Q: The target is the DUF3850 domain-containing protein from Streptococcus.
Target sequence: MKKHDLKCHPQYFEAIKNGLKTFECRYNDRGFQVGDQLILREYDSQLGYSGRVLTKTVTYILSDFIGLTDNFVILSLDENSRK
Starting binder sequence: SSEEKVKERLKTMSKEEIEENLDWTFHVVRQALRFPRGKDISDEVVEALVEAAEEVDIDDDVEYDPQTPEGQGKMILRMLKNIRLMLEALEAQ

Folding the sequences together gives this model.
Amino acid sequence: MKKHDLKCHPQYFEAIKNGLKTFECRYNDRGFQVGDQLILREYDSQLGYSGRVLTKTVTYILSDFIGLTDNFVILSLDENSRK
Amino acid sequence: SSEEKVKERLKTMSKEEIEENLDWTFHVVRQALRFPRGKDISDEVVEALVEAAEEVDIDDDVEYDPQTPEGQGKMILRMLKNIRLMLEALEAQ
């Protein structure tokens, strides 16, 4: 099990916190695996880190996501309630 | 090119795999577009953006930083272009 520290834009952070967004789409530069933890740190390019943090477990991975260029994945953060 | 790589991969994917990726791509685009407005974006708006994206080129050599406005714009534009390719692949099957 690995922990991945990730920047998360405030609007996406808020949506994840409220359960409205249940996934992340990320470049797979870290070798994400089911069971890994994402440490999502709220970050704005103008204001920097707010200090808010969410920890989520990767429950499903769509590998080789063709919606973007090579090496992007979709990471579900709960039981994949949308899919 | 990125487009050619996507087309080649689409030839190896099942209809179900393409449909799953298409559904996810629509979902991701809608989420990325709503953050400046705070409102849902319909499938019809996404489809219109797919058509508009045909006229805009992307530099395949530049990595995107989705935490910047430019990077988010490039990411969205790439997804819009790939939606068209997925739709074309489904029609061809």
């Amino acid at each position: 099990m690995k922990k991945h520290d990730l920047k998360c834009h405030p609007q996406y952070f808020e949506a994840i916190k409220n359960g409205l967004k249940t996934f992340e789409c990320r470049y797979n530069d870290r070798g994400f695996q089911v069971g890994d933890q994402l440490i999502l740190r709220e970050y704005d390019s103008q204001l920097g880190y707010s200090g808010r943090v969410l920890t989520k477990t990767v429950t499903y991975i769509l590998s080789d996501f063709i919606g973007l260029t090579d090496n992007f994945v979709i990471l579900s953060l709960d039981e994949n309630s949308r899919k | 090119s990125s487009e050619e790589k996507v087309k080649e991969r689409l030839k190896t994917m099942s209809k179900e795999e393409i449909e799953e990726n298409l559904d996810w791509t629509f979902h991701v685009v809608r989420q990325a577009l709503r953050f400046p407005r705070g409102k849902d974006i319909s499938d019809e708006v996404v489809e219109a953006l797919v058509e508009a994206a045909e006229e805009v080129d992307i530099d395949d050599d530049v990595e995107y930083d989705p935490q910047t406005p430019e990077g988010q714009g490039k990411m969205i534009l790439r997804m819009l272009k790939n939606i068209r390719l997925m739709l074309e692949a489904l029609e061809a099957q």
The structures and binding effects discussed here are all computed estimates, and only experiments could confirm them.
The starting design is the first reference. In its second helix, the binder's Trp24 lies against the target's Phe23, Leu62 and Ile74. What does W24L do?

A: This variant is expected to be a far weaker binder, so the reference stays as it is. The model finds no dependable placement for Leu24. A likely reason is size: leucine is smaller than tryptophan and has no aromatic ring, so it covers less of this greasy patch.

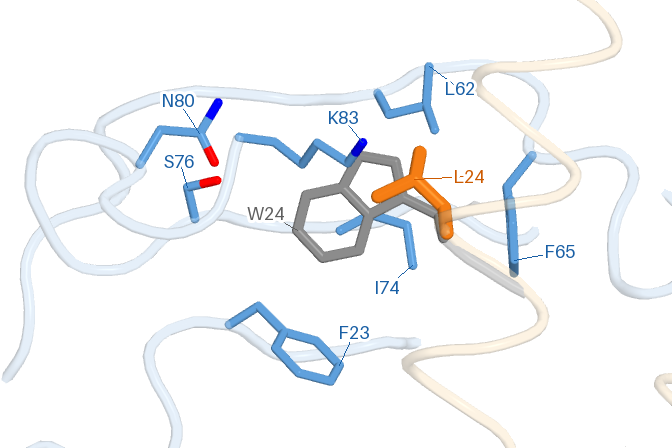
W24L laid onto the earlier design's pose, with the old side chain gray, the new one orange and the target's Phe23, Leu62, Phe65, Ile74, Ser76, Asn80 and Lys83 blue. Throughout, dashed lines are the polar contacts of just the one model drawn; some don't hold up in repeat predictions, and the text doesn't count them.

Q: Next is K74R, in the binder's fourth helix. Does Lys74 touch the target?

A: Lys74 makes no steady contact with the target, and neither does Arg74. Even so, the change is predicted to be beneficial, and K74R is carried into the new reference. The positive charge is kept. The one contact gained is elsewhere, where the binder's Met75 now meets the target's Phe72. A small shift of the helix might account for that, but the contacts don't settle it.

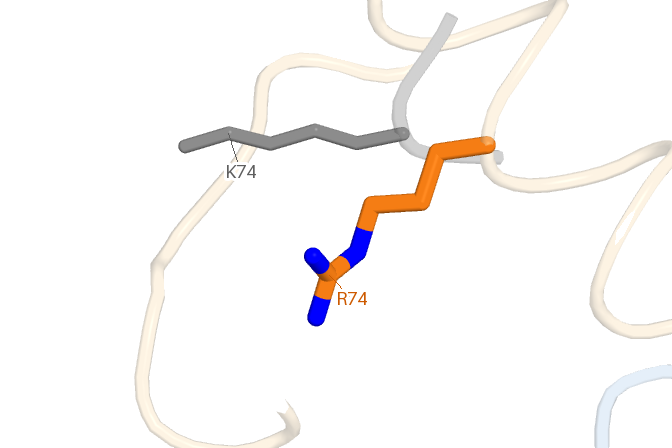
K74R, with no target residue close enough to be drawn.

Q: With K74R in place, W24L can be tried again. What is Trp24 touching now?

A: In this reference Trp24 reaches the target's Phe23, Tyr60, Leu62, Ile74, Arg82 and Lys83. Replacing it is computed to be highly unfavorable, and the reference is unchanged. Leu24 again has no reliable modelled position. The inference is the same as before: a smaller side chain can't replace the broad surface of tryptophan.

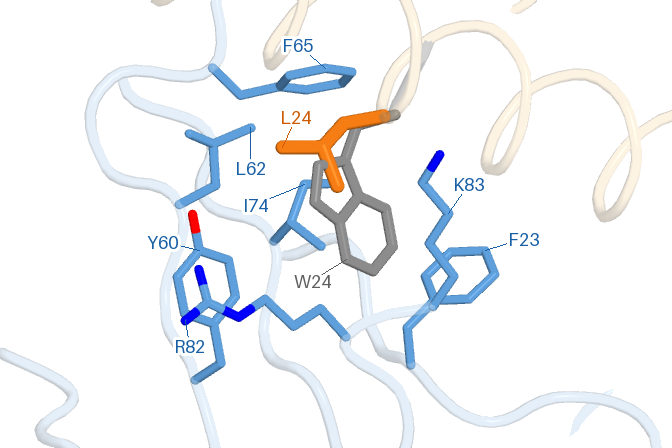
W24L laid onto the earlier design's pose, with the target's Phe23, Tyr60, Leu62, Phe65, Ile74, Arg82 and Lys83.

Q: The next variant has three changes: A32L in helix 2, T68S in a loop and G73K in helix 4. What do the old residues do?

A: Ala32 only grazes the target's Tyr12, while Thr68 and Gly73 have no steady contact. Together the three changes are predicted to boost binding, and all of them join K74R in the reference. Leu32 now rests against the target's Phe23, Ser68 comes marginally near Tyr12, and Lys73 touches nothing steadily. The binder's Gln31 also gains contact with Lys21 and a hydrogen bond to the backbone of Thr22, though Trp24 and His27 let go of Phe23. Leucine's larger greasy side chain probably suits Phe23, but no variant separates the three changes.

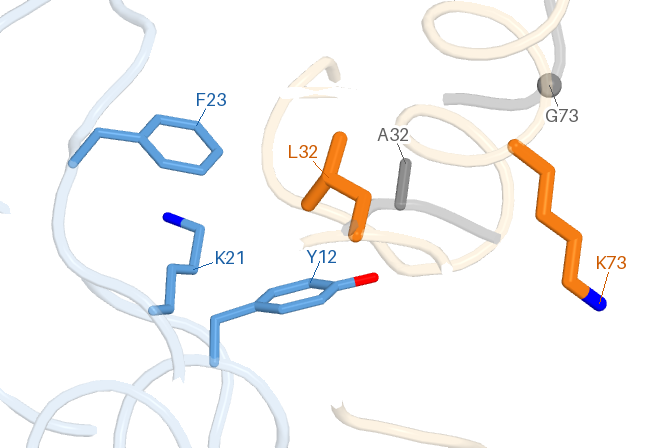
A32L and G73K, with the target's Tyr12, Lys21 and Phe23.

Q: What about S2Y, near the start of helix 1, where Ser2 only brushes the target's Thr69?

A: It ranks lower than the reference, which stays put. That is surprising locally, since Tyr2 contacts Thr69, hydrogen bonds to it, and forms another hydrogen bond to the backbone of Leu68. Elsewhere, though, Gln31 loses Lys21 and its bond to the Thr22 backbone, and Glu20 loses Leu62. Perhaps fitting the bulky tyrosine costs more than it returns.

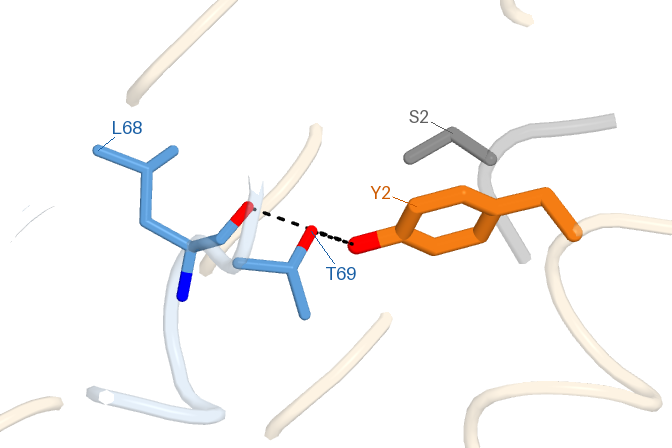
S2Y, with the target's Leu68 and Thr69.

Q: Consider W24L, Q31M and Q67S together. What would they replace?

A: Trp24 now spans the target's Tyr60, Leu62, Ile74, Ser76, Arg82 and Lys83. Gln31 touches Lys21 and Phe23 and hydrogen bonds to Thr22, through both its backbone and its side chain. From a loop, Gln67 hydrogen bonds to the backbone of Cys25 and lies against Arg26. The triple variant is predicted to diminish binding severely, and none of it is kept. Leu24 meets only Leu62 and Phe65, Met31 keeps Phe23, and Ser67 keeps Arg26 alone. Lost hydrogen bonding is a plausible factor, but the blame can't be divided among the three.

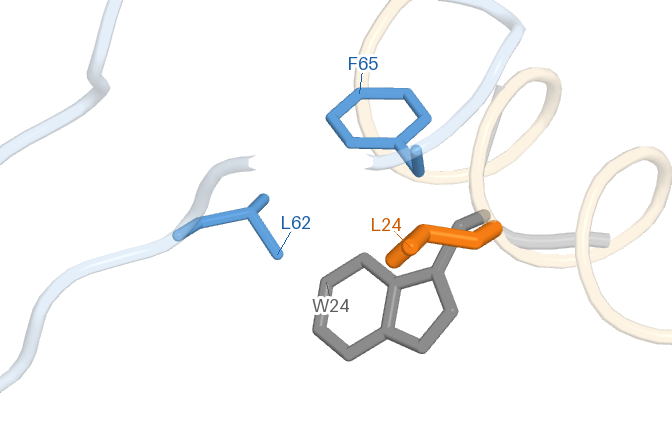
W24L, with the old binder laid onto the new pose and the target's Leu62 and Phe65.

Q: Now Q31M comes with P36E, also in helix 2, and V62E in a loop. Pro36 scarcely meets the target's Gln11, and Val62 has no steady contact. How does this variant fare?

A: The prediction is a weaker binder, and the reference holds. Met31 touches Leu20, Lys21 and Phe23, but as a nonpolar side chain it can't replace glutamine's hydrogen bonds to Thr22. Neither glutamate makes a steady contact. The missing bonds may matter, yet the two added negative charges could contribute too.

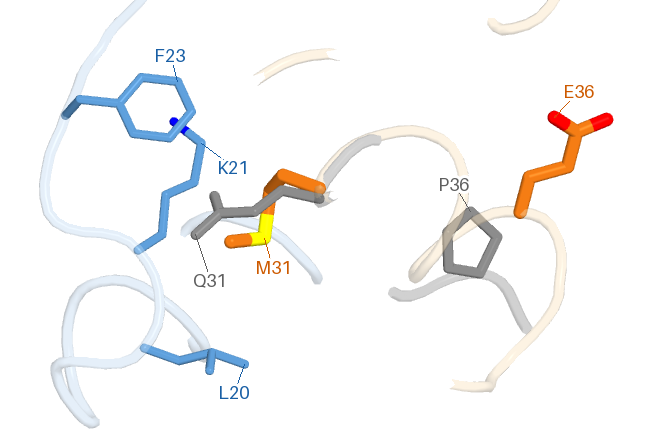
Q31M and P36E, with the old binder laid onto the new pose and the target's Leu20, Lys21 and Phe23.

Q: Three more changes arrive together: K5A in helix 1, P66M in a loop and Q72N in helix 4. What is at stake?

A: Lys5 forms a salt bridge with the target's Asp70, Pro66 sits against Tyr27 and Phe72, and Gln72 lies against Tyr12. This variant is computed to be strongly unfavorable, so the reference is retained. Ala5 touches nothing steadily, Met66 keeps only Phe72, and Asn72 hydrogen bonds to Tyr12. Alanine has no charge to offer Asp70, which may explain part of the drop, but the changes aren't tested apart.

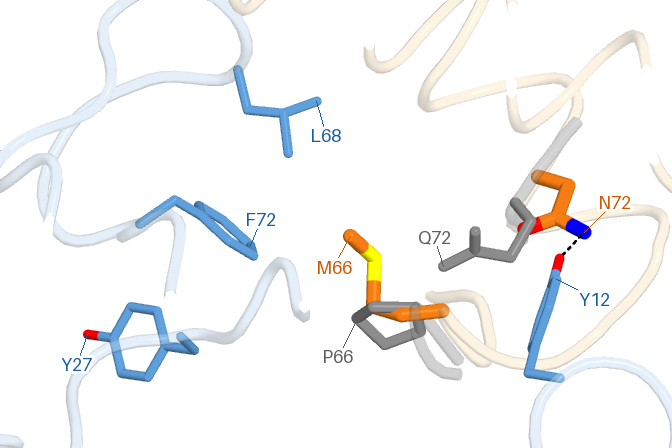
P66M and Q72N, with the target's Tyr12, Tyr27, Leu68 and Phe72.

Q: Q67S can also be examined alone. Gln67 still bonds to the Cys25 backbone and lies against Arg26. Does serine suffice?

A: By the predictions, no: this single change makes a far weaker binder, and Gln67 stays. Ser67 loses both contacts and only skims the target's His9 and Tyr12. Serine is polar too, so its shorter reach is the likelier problem.

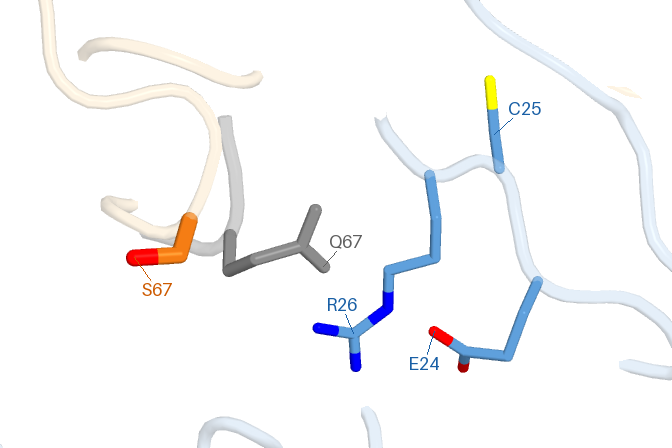
Q67S, with the target's Glu24, Cys25 and Arg26.

Q: What of E91A, near the end of helix 4, where Glu91 has no steady target contact?

A: The change is predicted to be neutral, so the reference isn't replaced. Ala91 makes no steady contact either. The binder's Leu10 gains the target's Ile66, with no clear benefit. Position 91 is probably too remote for its charge to matter much.

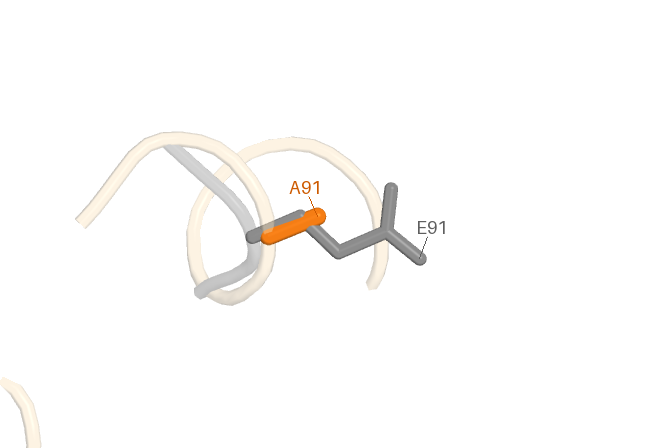
E91A, with no target residue close enough to be drawn.

Q: And E8R, in helix 1? Glu8 has no steady contact with the target.

A: Arg8 has none either, yet this variant ranks below the reference, which is kept. Gln31 loses its contact with the target's Lys21, but that hardly explains the result. One possibility is that reversing the charge crowds positive side chains together, since Lys5, Lys7 and Arg9 are close by in the binder's sequence.

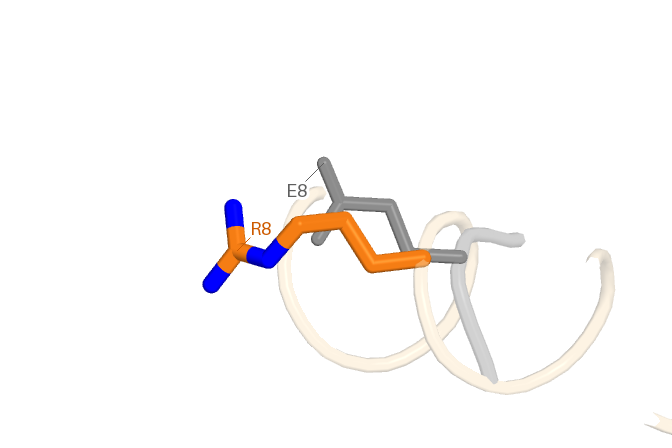
E8R, with no target residue close enough to be drawn.

Q: Try Q72F by itself. Gln72 rests on the target's Tyr12; could an aromatic ring do the same?

A: Phe72 does still touch Tyr12, but binding is predicted to fall sharply, and the reference keeps Gln72. Gln31 also loses Lys21 and its side-chain hydrogen bonds to Thr22. The direct contact doesn't explain the loss; phenylalanine's bulk and lack of polarity may disturb the surroundings.

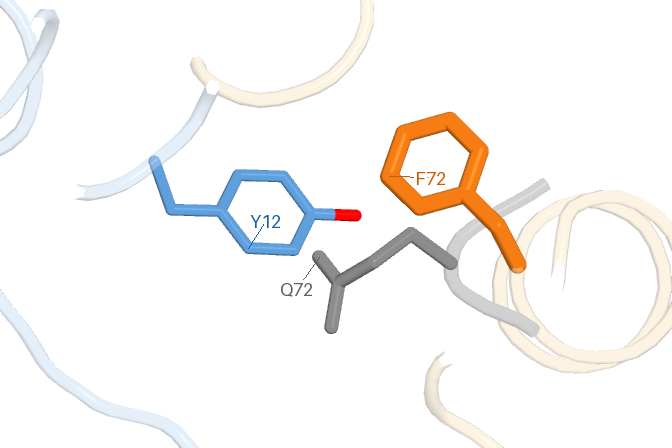
Q72F, with the target's Tyr12.

Q: W24L returns as a single change, now on the reference with Leu32, Ser68, Lys73 and Arg74. Trp24 still spans Tyr60, Leu62, Ile74, Ser76, Arg82 and Lys83. Is leucine tolerated here?

A: It is predicted to be highly deleterious on this background as well, and Trp24 remains. Leu24 has a modelled position this time, touching the target's Leu62 and Phe65. Arg9 even gains a salt bridge with Asp64, but Glu20 loses Tyr60 and Leu62. Leucine is greasy enough for the patch but apparently too small to cover it.

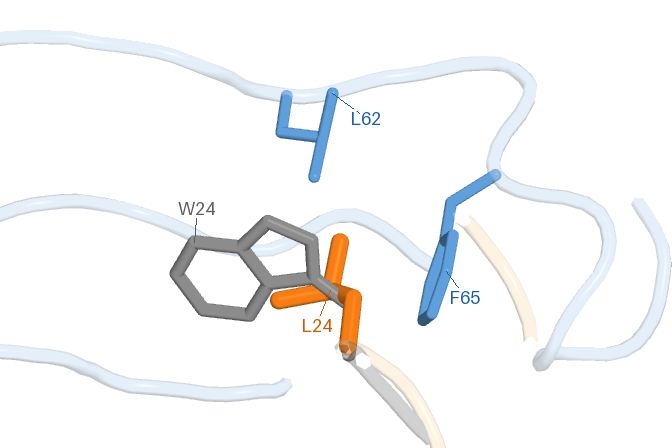
W24L, with the old binder laid onto the new pose and the target's Leu62 and Phe65.

Q: How about R34V in helix 2, where Arg34 hydrogen bonds to the backbone of the target's Leu20?

A: Val34 makes no steady contact, and the variant is expected to be a weaker binder, leaving the reference in place. Valine's side chain can't form hydrogen bonds, so losing the link to Leu20 is the simplest explanation.

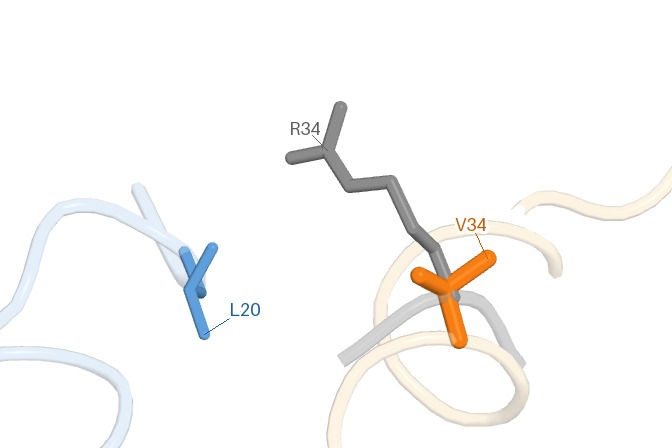
R34V, with the target's Leu20.

Q: Another combination is W24Q, Q67G and Q72F. The old residues serve the wide patch around Leu62, the Cys25 backbone with Arg26, and Tyr12. What follows?

A: The trio ranks lower, and the reference stands. Gln24 touches only the target's Phe65, Gly67 bonds to Cys25 backbone to backbone, and Phe72 turns to Phe23 and Cys25. Glutamine is smaller and more polar than tryptophan, which probably suits the greasy patch poorly. The contacts don't explain why this drop is milder than that of W24L or Q72F alone.

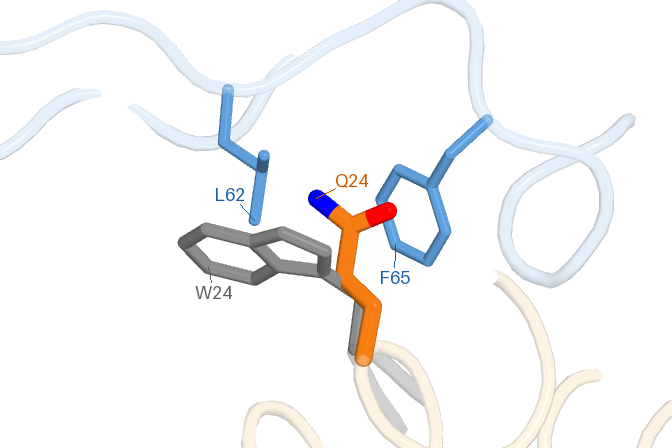
W24Q, with the old binder laid onto the new pose and the target's Leu62 and Phe65.

Q: Next come V6L in helix 1, F35L in helix 2 and Q67R in the loop. What do the originals hold?

A: Val6 touches the target's Ile66, Phe35 covers Gln11, Tyr12, Ala15, Leu20 and Lys21, and Gln67 serves Cys25 and Arg26. Together the changes are predicted to be strongly deleterious, so none is adopted. The model places none of the new side chains reliably. Arginine facing the target's Arg26 could cause repulsion, but the individual effects are unknown.

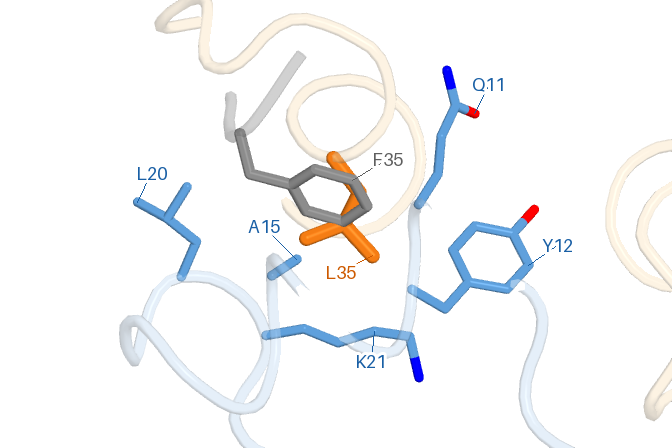
F35L, with the target's Gln11, Tyr12, Ala15, Leu20 and Lys21.

Q: Finally, take D23N and P36E in helix 2 with N82L in helix 4. What do those positions contribute?

A: Asp23 and Pro36 have only marginal contact, with the target's Lys83 and Gln11. Asn82 does more, hydrogen bonding to the backbone of Ile66 and Gly67. The variant is computed to be far less favorable than the reference, and again no new side chain has a trustworthy position. Leucine can't make Asn82's hydrogen bonds, a probable but unisolated cause.

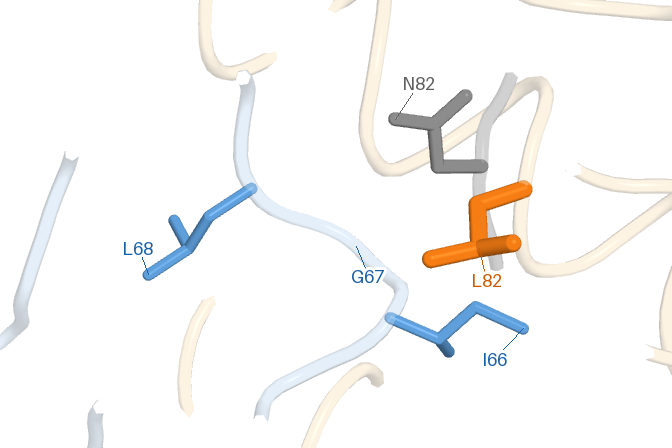
N82L, with the target's Ile66, Gly67 and Leu68.

Q: Which design is best overall?

A: It is the reference carrying K74R, A32L, T68S and G73K, predicted to bind far more strongly than the starting design.
Final binder sequence: SSEEKVKERLKTMSKEEIEENLDWTFHVVRQLLRFPRGKDISDEVVEALVEAAEEVDIDDDVEYDPQSPEGQKRMILRMLKNIRLMLEALEAQ

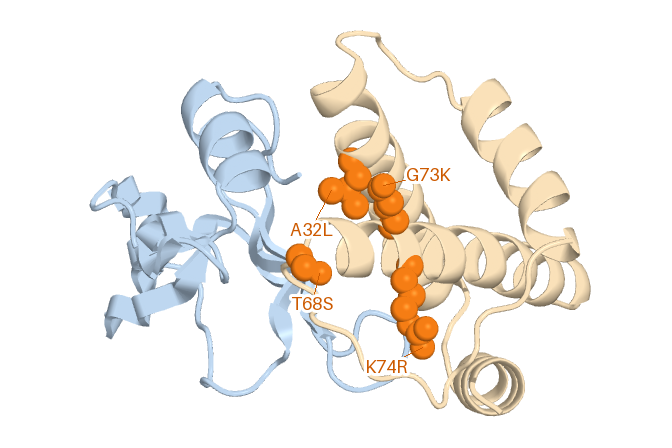
The whole final complex, with the target pale blue, the binder pale orange and the side chains that differ from the start shown as orange spheres.

Q: What does this target want from a binder?

A: The predictions favor a large aromatic side chain at position 24, over the target's Leu62 and Ile74; leucine falls far short on every background tried. They also favor glutamine at 67, long enough to reach the Cys25 backbone, glutamine rather than phenylalanine at 72, beside Tyr12, and arginine rather than valine at 34, for the Leu20 backbone.

Other positions rest on contacts or on grouped changes, so they deserve more caution. Val6 and Met13 offer greasy surface to Ile66, Leu32 does so to Phe23, and Phe35 covers the area around Tyr12. Asn82 and Gln31 supply hydrogen bonds, and Lys5 pairs with Asp70.

What to avoid is shrinking Trp24, shortening Gln67, or trading hydrogen-bonding side chains for greasy ones. New contacts alone are no guarantee, as S2Y shows. Positions away from the interface vary: E91A looks neutral, E8R unfavorable and K74R helpful, so they are worth testing one at a time.